# A helical minibinder on a Tsi6 family immunity protein: side-chain swaps at the interface

The surface covered here is a mostly helical face of the immunity protein Tsi6 family protein from Vandammella animalimorsus. Immunity proteins of this kind protect bacteria from toxins. The face has a nonpolar strip, acidic side chains along one part of it, and basic side chains near its edges. The binder is an 89-residue helical minibinder.

Target sequence: MIIEDLLTAIAKAKEMTEFRLNVNRNYGVYIHAKEQLENMQDAVAGKISIDGLVIDIGIMAVKELEASDPEYADALSLAAYLFKQWFSRMS

Starting binder sequence: MRSLRDLVIDLAKAVLSGDDDKVEELEEELKNFEEKERRIALRIVYFVGDISEKLASKILSKFEKAEDLSDLYDILLEVANEISEEEEQ

A model of the two together, with the target as the first chain:
Amino acid sequence: MIIEDLLTAIAKAKEMTEFRLNVNRNYGVYIHAKEQLENMQDAVAGKISIDGLVIDIGIMAVKELEASDPEYADALSLAAYLFKQWFSRMS
Amino acid sequence: MRSLRDLVIDLAKAVLSGDDDKVEELEEELKNFEEKERRIALRIVYFVGDISEKLASKILSKFEKAEDLSDLYDILLEVANEISEEEEQ
């Protein structure tokens, strides 16, 4: 099911983000990704509204991470994609 | 056997039309390609599925002129930069 895959993808991306934050706590890319992934998880759980929620970590992955951290870029891209697919079906 | 370029374009179209069975079928076909190529192909498809339908349609139109995976990715970068410019304004 798409929601199970979505929750798994969010969890994996969060884990990778936390690992990177432990190495570099002040890097804006990691802070930004953590905030959006938490918002995504909260939206799926029904804790916040999905209306007007903006998720741009997939765009960031293409622009900033492909060359330097392709595995992390993949994780962010998958999570953003699955979230958009889930969101589109809830609307 | 279709080319990687054609497969990515077809997969992106299936995503935008919401044809989940086709998406599954085409993702399986991607497994016939090298892991490095499959990774970039999925990145392109996920980006197209992640943005607005208006931008996705613009990208698909540009994809028709692309010759290979590298061209497809360059189109993504072009659009990603456009989105960032709108956010700055």

On the target, Ile59, Val62, Ala73, Leu78, Ala80 and Tyr81 offer mainly nonpolar surface. Glu66 and Asp74 supply negative charge, while Lys63, Lys84 and Arg89 supply positive charge. The starting binder meets this face mainly through its third and fifth helices. In helix 3, Arg39 and Arg43 pair with the target's Glu66 and Asp74, and Tyr46 and Phe47 cover nonpolar ground. In helix 5, Tyr73, Leu76 and Leu77 gather around the target's Val62.

All structures and binding outcomes below are computed; none has been measured. Each mutant is built on the running best and compared with it, and its swaps are kept only if it is predicted to bind better.

## 1. Aspartate in place of Ser52 and Glu53

With aspartate in place of both Ser52 and Glu53, the predicted binding outlook is likely positive against the starting design. Residue 52 lies in the loop after helix 3, where serine and aspartate alike only graze the target's Lys84. Residue 53 opens helix 4. Glu53 has no steady partner, whereas Asp53 forms a salt bridge with Lys84. That new pairing of opposite charges may explain the gain, though the two swaps are not separated. Both carry forward.

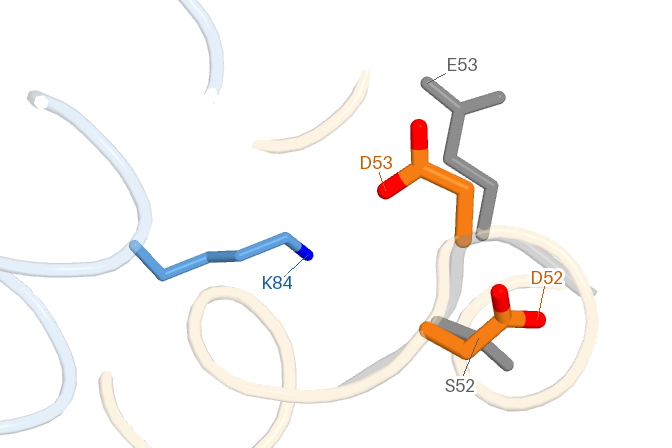
Aspartate in place of Ser52 and Glu53, with the old side chains gray, the new ones orange and the target's Lys84 blue. These views use one predicted model apiece and draw its polar contacts as dashes; only those that persist from model to model count as bonds in the text.

## 2. Phenylalanine in place of Leu76, isoleucine in place of Leu77

If these two helix 5 swaps are applied to the binder, binding is predicted to go down relative to the running best. Phe76 still rests on the target's Val62, as Leu76 does. Ile77 makes only slight contact with Val62 and Glu66, where Leu77 sits firmly against Val62. Nearby, Arg39 loses its salt bridge with Glu66, although Tyr73 gains a hydrogen bond to that residue. The weaker nonpolar contact at 77 is a possible reason, but the pair leaves the blame unassigned. The running best stands.

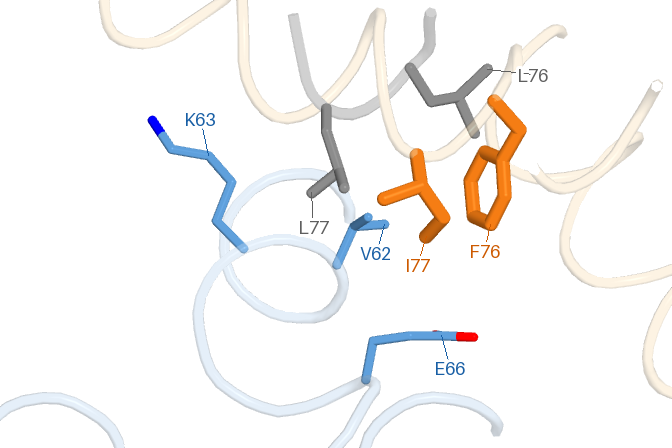
Phenylalanine in place of Leu76 and isoleucine in place of Leu77, beside the target's Val62, Lys63 and Glu66.

## 3. Lysine in place of Ala80, phenylalanine in place of Asn81

In our computational screen, this helix 5 mutant is predicted to bind far more weakly than the running best. Ala80 lies against the target's Lys63, and Asn81 touches the same residue lightly. The mutant has no reliably modelled pose, so its new contacts cannot be read. Lysine at 80 would bring a second positive charge towards Lys63, which is one plausible difficulty; the effect of Phe81 remains unknown. Neither swap is kept.

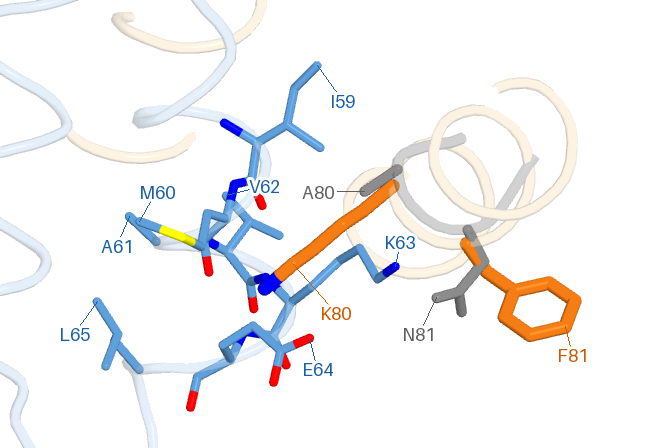
Lysine in place of Ala80 and phenylalanine in place of Asn81, laid onto the earlier design's pose, with the target's Ile59, Met60, Ala61, Val62, Lys63, Glu64 and Leu65.

## 4. Serine in place of Asp20, glutamine in place of Leu76

This pair is predicted to weaken binding greatly compared with the running best. In helix 2, Asp20 forms a salt bridge with the target's Arg89, while Ser20 has no steady partner. In helix 5, Gln76 still lies against Val62, but it sets a polar group where Leu76 offers a nonpolar one. The lost charge pairing and the polar swap are both reasonable suspects, and this mutant cannot tell them apart. Both are dropped.

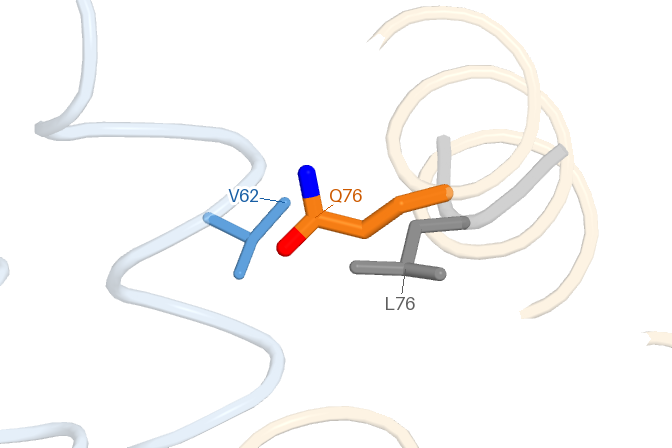
Glutamine in place of Leu76, near the target's Val62.

## 5. Lysine in place of Arg43, arginine in place of Tyr73

For lysine at 43 combined with arginine at 73, the predicted binding outlook is likely negative, and by a large margin against the running best. In helix 3, Arg43 has salt bridges to the target's Glu66 and Asp74, side-chain hydrogen bonds to Ser77 and to the backbone of Pro70, and packing against Val62 and Ala73. Lys43 keeps the two salt bridges but loses those other contacts. In helix 5, Arg73 exchanges the packing of Tyr73 for a salt bridge with Glu66. The narrower reach of Lys43 may contribute to the drop, though the mutant does not isolate it. The running best is unchanged.

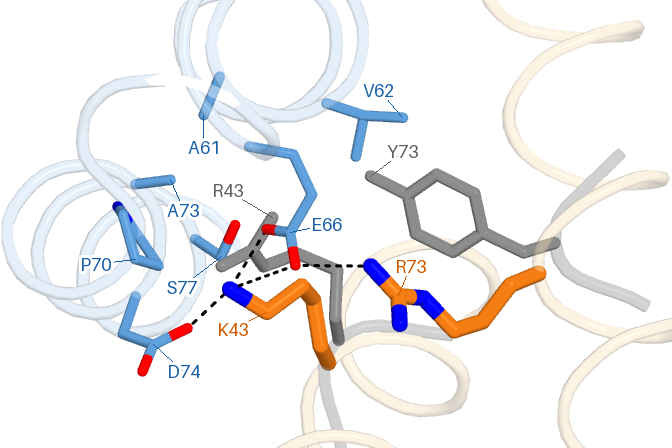
Lysine in place of Arg43 and arginine in place of Tyr73, with the target's Ala61, Val62, Glu66, Pro70, Ala73, Asp74 and Ser77.

## 6. Leucine in place of Tyr46, glutamate in place of Ile83

If leucine replaces Tyr46 and glutamate replaces Ile83, binding is predicted to go down from the running best. Tyr46, in helix 3, lies against the target's Ser77, Leu78 and Tyr81. The binder shifts in the mutant, and Leu46 instead meets Gly58, Ser77, Ala80 and Lys84. In helix 5, Ile83 packs against Ile59, but Glu83 hardly reaches it. A charged side chain beside a nonpolar one is a likely cost, and the loss of the aromatic ring may be another. Neither swap is retained.

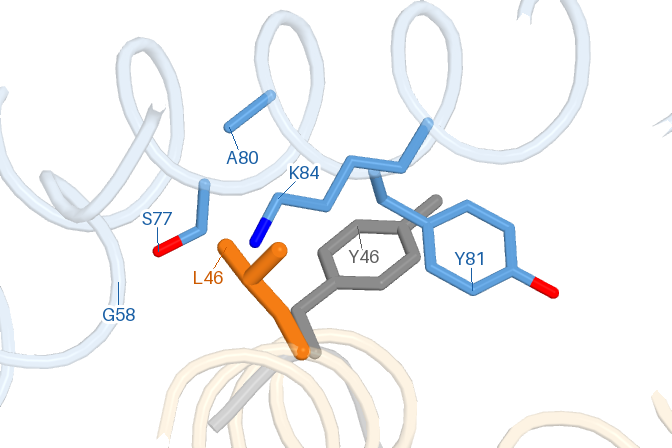
Leucine in place of Tyr46, with the old binder laid onto the new pose, near the target's Gly58, Ser77, Ala80, Tyr81 and Lys84.

## 7. Arginine in place of Tyr73, methionine in place of Leu76

In our computational screen, this helix 5 pair is predicted to strengthen binding over the running best. Tyr73 rests on the target's Val62 and Glu66; Arg73 gives up Val62 but adds a salt bridge to its packing on Glu66. Met76 keeps the contact with Val62 that Leu76 makes. Arg39 loses its salt bridge with Glu66, while Ile51 gains packing on Ile59. Matching Glu66 with a positive charge is a plausible source of the gain, although methionine may share in it. Both swaps join the running best.

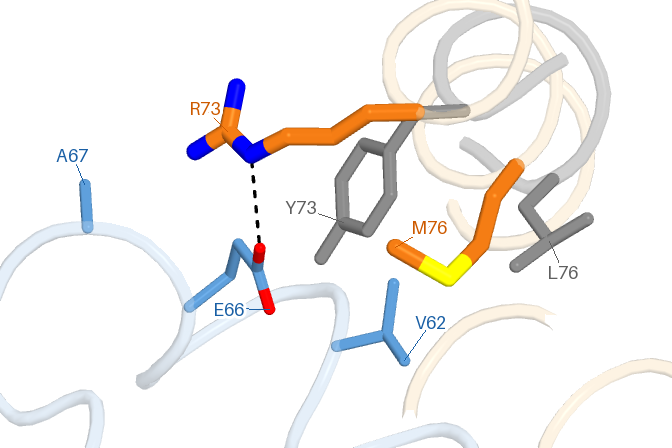
Arginine in place of Tyr73 and methionine in place of Leu76, near the target's Val62, Glu66 and Ala67.

## 8. Glutamate in place of Asp50, phenylalanine in place of Met76

These two swaps are predicted to weaken binding greatly relative to the running best. Asp50, at the end of helix 3, packs on the target's Ala80 and makes a backbone hydrogen bond to Lys84. Glu50 loses that bond, reaching Gly58 with its side chain instead. Phe76 still covers Val62, yet neighboring Leu77 loses its contacts with Val62 and Glu66. The bulk of phenylalanine may disturb this packing, but the effect of Glu50 is not separated from it. The running best keeps Asp50 and Met76.

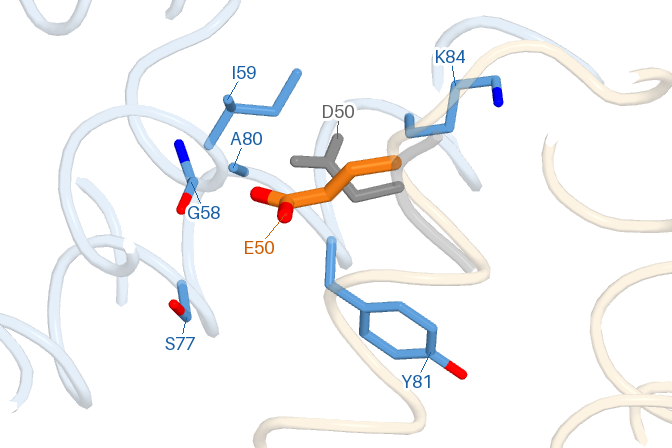
Glutamate in place of Asp50, with the target's Gly58, Ile59, Ser77, Ala80, Tyr81 and Lys84.

## 9. Tyrosine in place of Ile51, aspartate in place of Asn81

For tyrosine at 51 with aspartate at 81, the predicted binding outlook is likely negative, with a large drop from the running best. Ile51, in the loop after helix 3, packs on the target's Ile59 and makes a backbone hydrogen bond to Lys84. Tyr51 keeps only a slight touch on Ile59. Asp81 loses the faint contact that Asn81 has with Lys63. The pose shifts, and Tyr46 comes away from Ser77 and Leu78. The larger tyrosine may fit poorly here, though the paired swap leaves this open. Both are set aside.

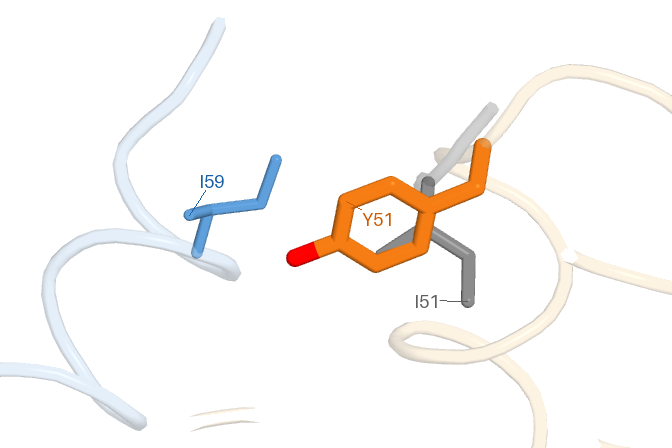
Tyrosine in place of Ile51, with the old binder laid onto the new pose, near the target's Ile59.

## 10. Serine in place of Asp50, lysine in place of Asn81

If serine replaces Asp50 and lysine replaces Asn81, binding is predicted to go up from the running best. Ser50 keeps the packing on the target's Ala80 but loses the backbone hydrogen bond to Lys84. Lys81, in helix 5, touches Lys63 as lightly as Asn81 does. Elsewhere, Asp53 gains a salt bridge with Lys84, while Ser84 loses a hydrogen bond to Lys63. The Asp53 pairing may help, but the contacts do not clearly account for the improvement or divide it between the swaps. Both are carried forward.

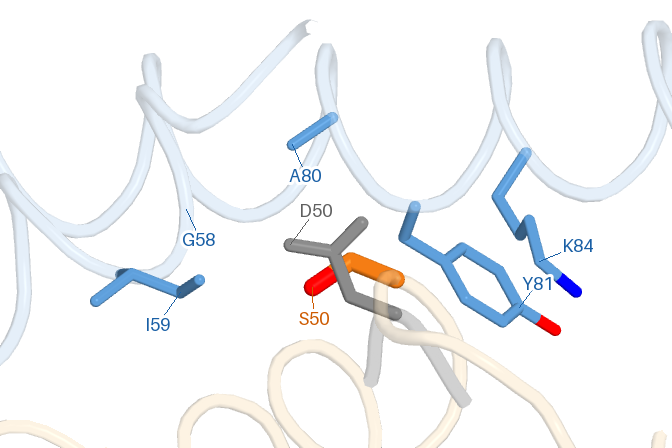
Serine in place of Asp50, with the target's Gly58, Ile59, Ala80, Tyr81 and Lys84.

## 11. Leucine in place of Arg39, glutamate in place of Arg43

In our computational screen, this helix 3 mutant is predicted to bind far more weakly than the running best. Arg39 pairs with the target's Asp74, and Arg43 pairs with both Asp74 and Glu66. Leu39 turns to Leu78 instead, while Glu43 brings a negative charge close to those same two acids. The pose shifts, and Tyr46 loses Ser77 and Leu78. Repulsion between like charges is a likely reason, with the loss of Arg39's pairing a possible addition. Both arginines stay.

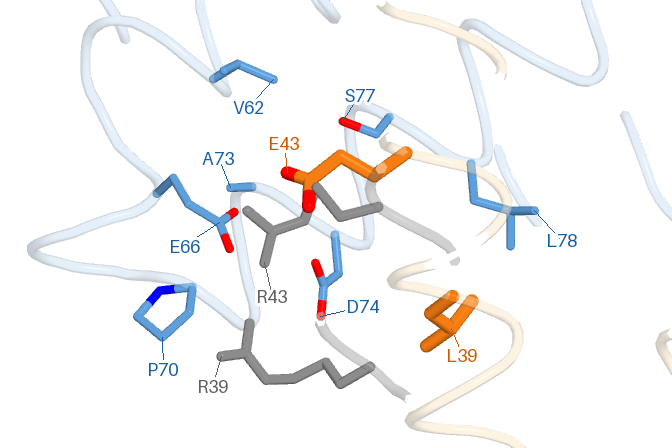
Leucine in place of Arg39 and glutamate in place of Arg43, with the target's Val62, Glu66, Pro70, Ala73, Asp74, Ser77 and Leu78.

## 12. Methionine in place of Leu11, leucine in place of Glu64

This pair is predicted to have almost no effect on binding relative to the running best. Leu11 is in helix 1 and Glu64 in helix 4, and neither has a steady contact with the target before or after the swap. Their distance from the interface plausibly explains the flat result. With no gain predicted, the running best remains as it is.

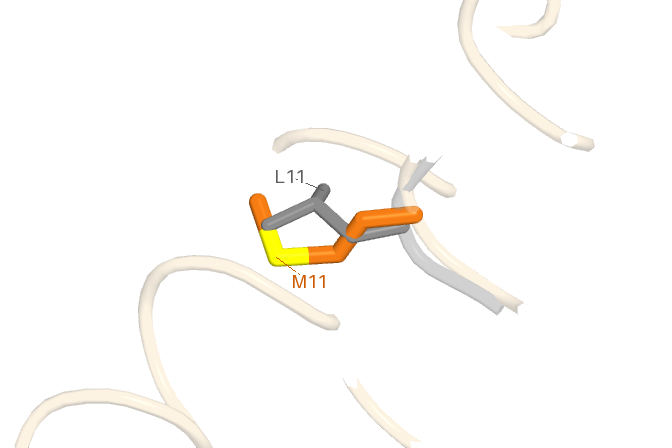
Methionine in place of Leu11, where no target residue is close enough to be drawn.

## 13. Isoleucine in place of Asp20, leucine in place of Arg43

For isoleucine at 20 with leucine at 43, the predicted binding outlook is likely neutral against the running best. Asp20 now only brushes the target's Met1 and Arg89, whereas Ile20 packs on Arg89. Leu43 gives up the salt bridges to Glu66 and Asp74 and the hydrogen bond to Pro70's backbone, but packs on Val62 and Glu66. New nonpolar contact may offset the lost charge pairing. Since the swaps come together, either could be masking the other. Neither is adopted.

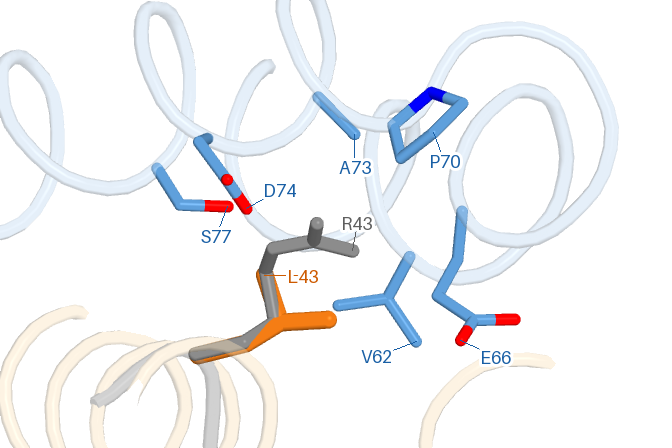
Leucine in place of Arg43, with the target's Val62, Glu66, Pro70, Ala73, Asp74 and Ser77.

## 14. Tyrosine in place of Phe47, threonine in place of Ser50

If tyrosine replaces Phe47 and threonine replaces Ser50, binding is predicted to go down sharply from the running best. Both positions are in helix 3. Tyr47 still packs on the target's Ile59 and Val62, as Phe47 does. Thr50 gains a backbone hydrogen bond to Lys84 but loses its packing on Ala80, and Gly49 loses its backbone bond to Gln85. The added hydroxyl at 47 may be unwelcome beside nonpolar residues, but the contacts do not settle the cause. The running best keeps Phe47 and Ser50.

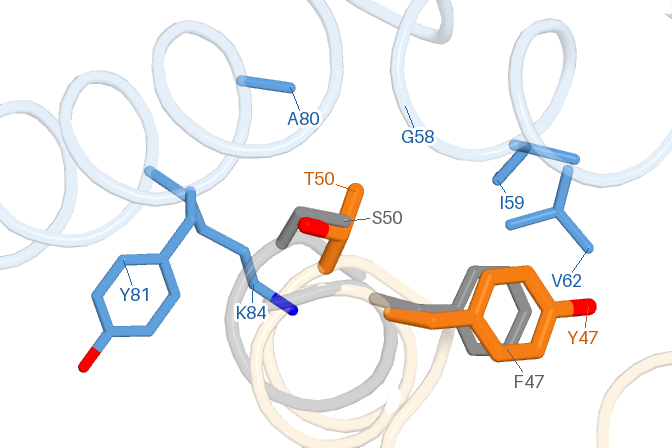
Tyrosine in place of Phe47 and threonine in place of Ser50, with the target's Gly58, Ile59, Val62, Ala80, Tyr81 and Lys84.

## 15. Serine in place of Asp20, glycine in place of Arg43

In our computational screen, this mutant is predicted to bind more weakly than the running best. Ser20 loses the slight contact that Asp20 has with the target's Met1 and Arg89. Gly43 has no side chain to replace Arg43's pairing with Glu66 and Asp74 or its packing on Ala73, and Arg73 also loses its packing on Glu66. The empty space at 43 is the more obvious loss, though the pair does not prove it decisive. Both swaps are discarded.

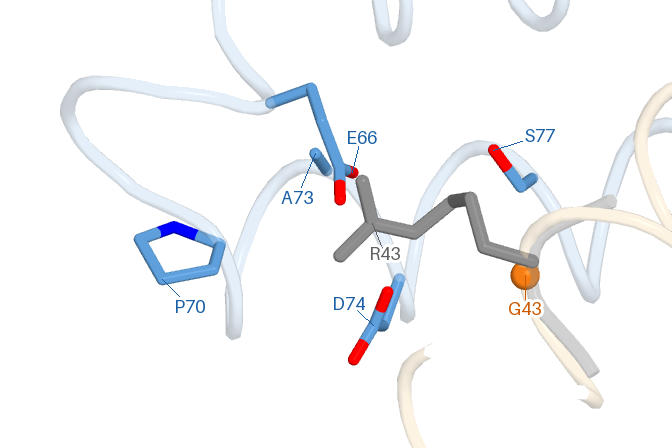
Glycine in place of Arg43, with the target's Glu66, Pro70, Ala73, Asp74 and Ser77.

## 16. Serine in place of Asp52, lysine in place of Arg73

These swaps are predicted to weaken binding relative to the running best. Ser52, like Asp52, only grazes the target's Lys84, but it lacks the negative charge. Lys73 keeps both the packing and the salt bridge that Arg73 makes with Glu66. The listed contacts are therefore unchanged and do not explain the drop; the charge lost near Lys84 is only a possibility. Asp52 and Arg73 remain.

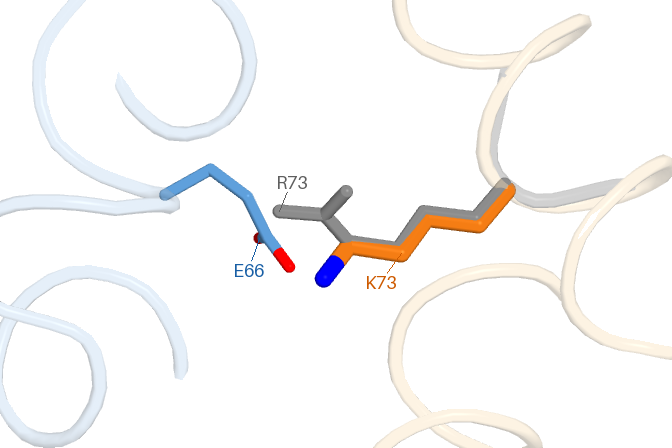
Lysine in place of Arg73, near the target's Glu66.

## 17. Methionine in place of Tyr46, lysine in place of Arg73

For methionine at 46 with lysine at 73, the predicted binding outlook is likely negative against the running best. Met46 still packs on the target's Ser77, Leu78 and Tyr81, and Lys73 still pairs with Glu66. Ser50 even gains contact with Tyr81. The contacts again fail to explain the loss, although the missing aromatic ring at 46 may matter. The running best is unaltered.

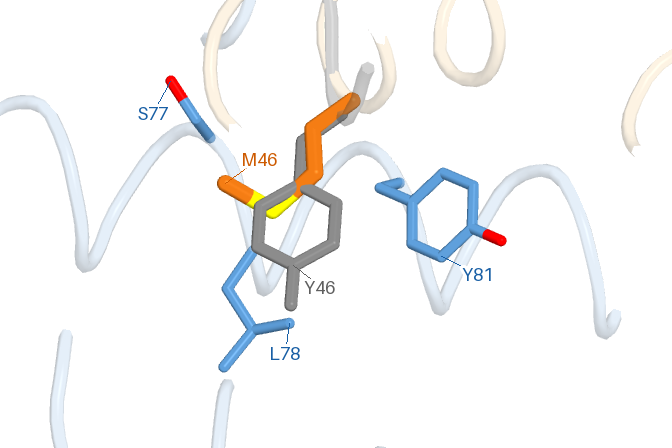
Methionine in place of Tyr46, with the target's Ser77, Leu78 and Tyr81.

## 18. Histidine in place of Arg39, tyrosine in place of Arg43

If histidine replaces Arg39 and tyrosine replaces Arg43, binding is predicted to go down greatly from the running best. The two arginines pair with the target's Asp74, and Arg43 also pairs with Glu66. No reliable pose is modelled for the mutant, so its contacts are unknown. Tyrosine is uncharged and histidine is often neutral, so weaker charge pairing with the acids is a reasonable inference. Neither swap is kept.

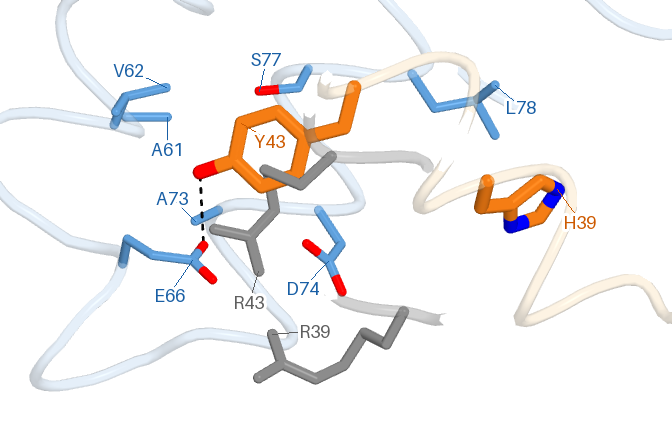
Histidine in place of Arg39 and tyrosine in place of Arg43, with the target's Ala61, Val62, Glu66, Ala73, Asp74, Ser77 and Leu78.

## The overall best design

The overall best is the running best formed at mutant 10, predicted to bind far better than the starting design. It carries Ser50, Asp52, Asp53, Arg73, Met76 and Lys81.

Final binder sequence: MRSLRDLVIDLAKAVLSGDDDKVEELEEELKNFEEKERRIALRIVYFVGSIDDKLASKILSKFEKAEDLSDLRDIMLEVAKEISEEEEQ

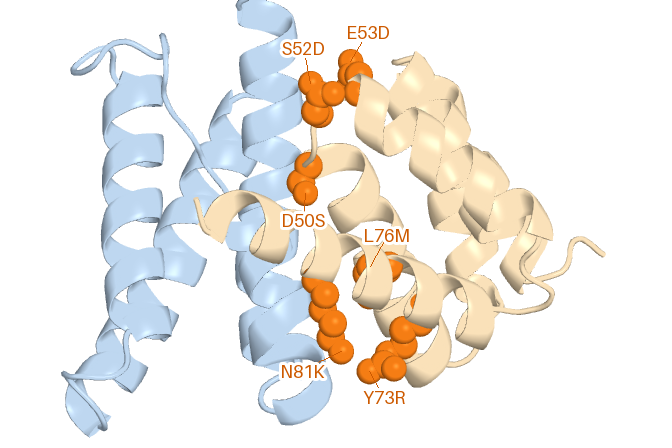
The whole final complex, with the target pale blue, the binder pale orange and the side chains that differ from the start shown as orange spheres.

## What this target wants from a binder

The predictions favor positive charge facing the target's Glu66 and Asp74. Arginine is retained at 39 and 43 and gained at 73. Both replacements at 39 accompany large predicted losses, but always alongside a change at 43. Position 43 is less strict: leucine holds level when paired with Ile20, while lysine, glycine, tyrosine and especially the like-charged glutamate appear in weaker mutants. Lysine at 73 also appears only in weaker mutants, despite keeping the salt bridge.

Around the nonpolar strip, the predictions favor Tyr46, Phe47, Ile51, Leu77 and Ile83, with flexible Met76 against Val62. Phenylalanine at 76 accompanies a loss twice, and polar glutamine once. Small Ser50 suits the Ala80 contact better than glutamate or threonine appears to, and small Ala80 of the binder looks preferable to lysine. Near the target's Lys84, aspartates at 52 and 53 are favored.

What the predictions advise against is acidic charge near Glu66 and Asp74, and polar, charged or oversized side chains within the nonpolar strip. Because every mutant changes two positions, these are leanings for individual residues, not isolated effects.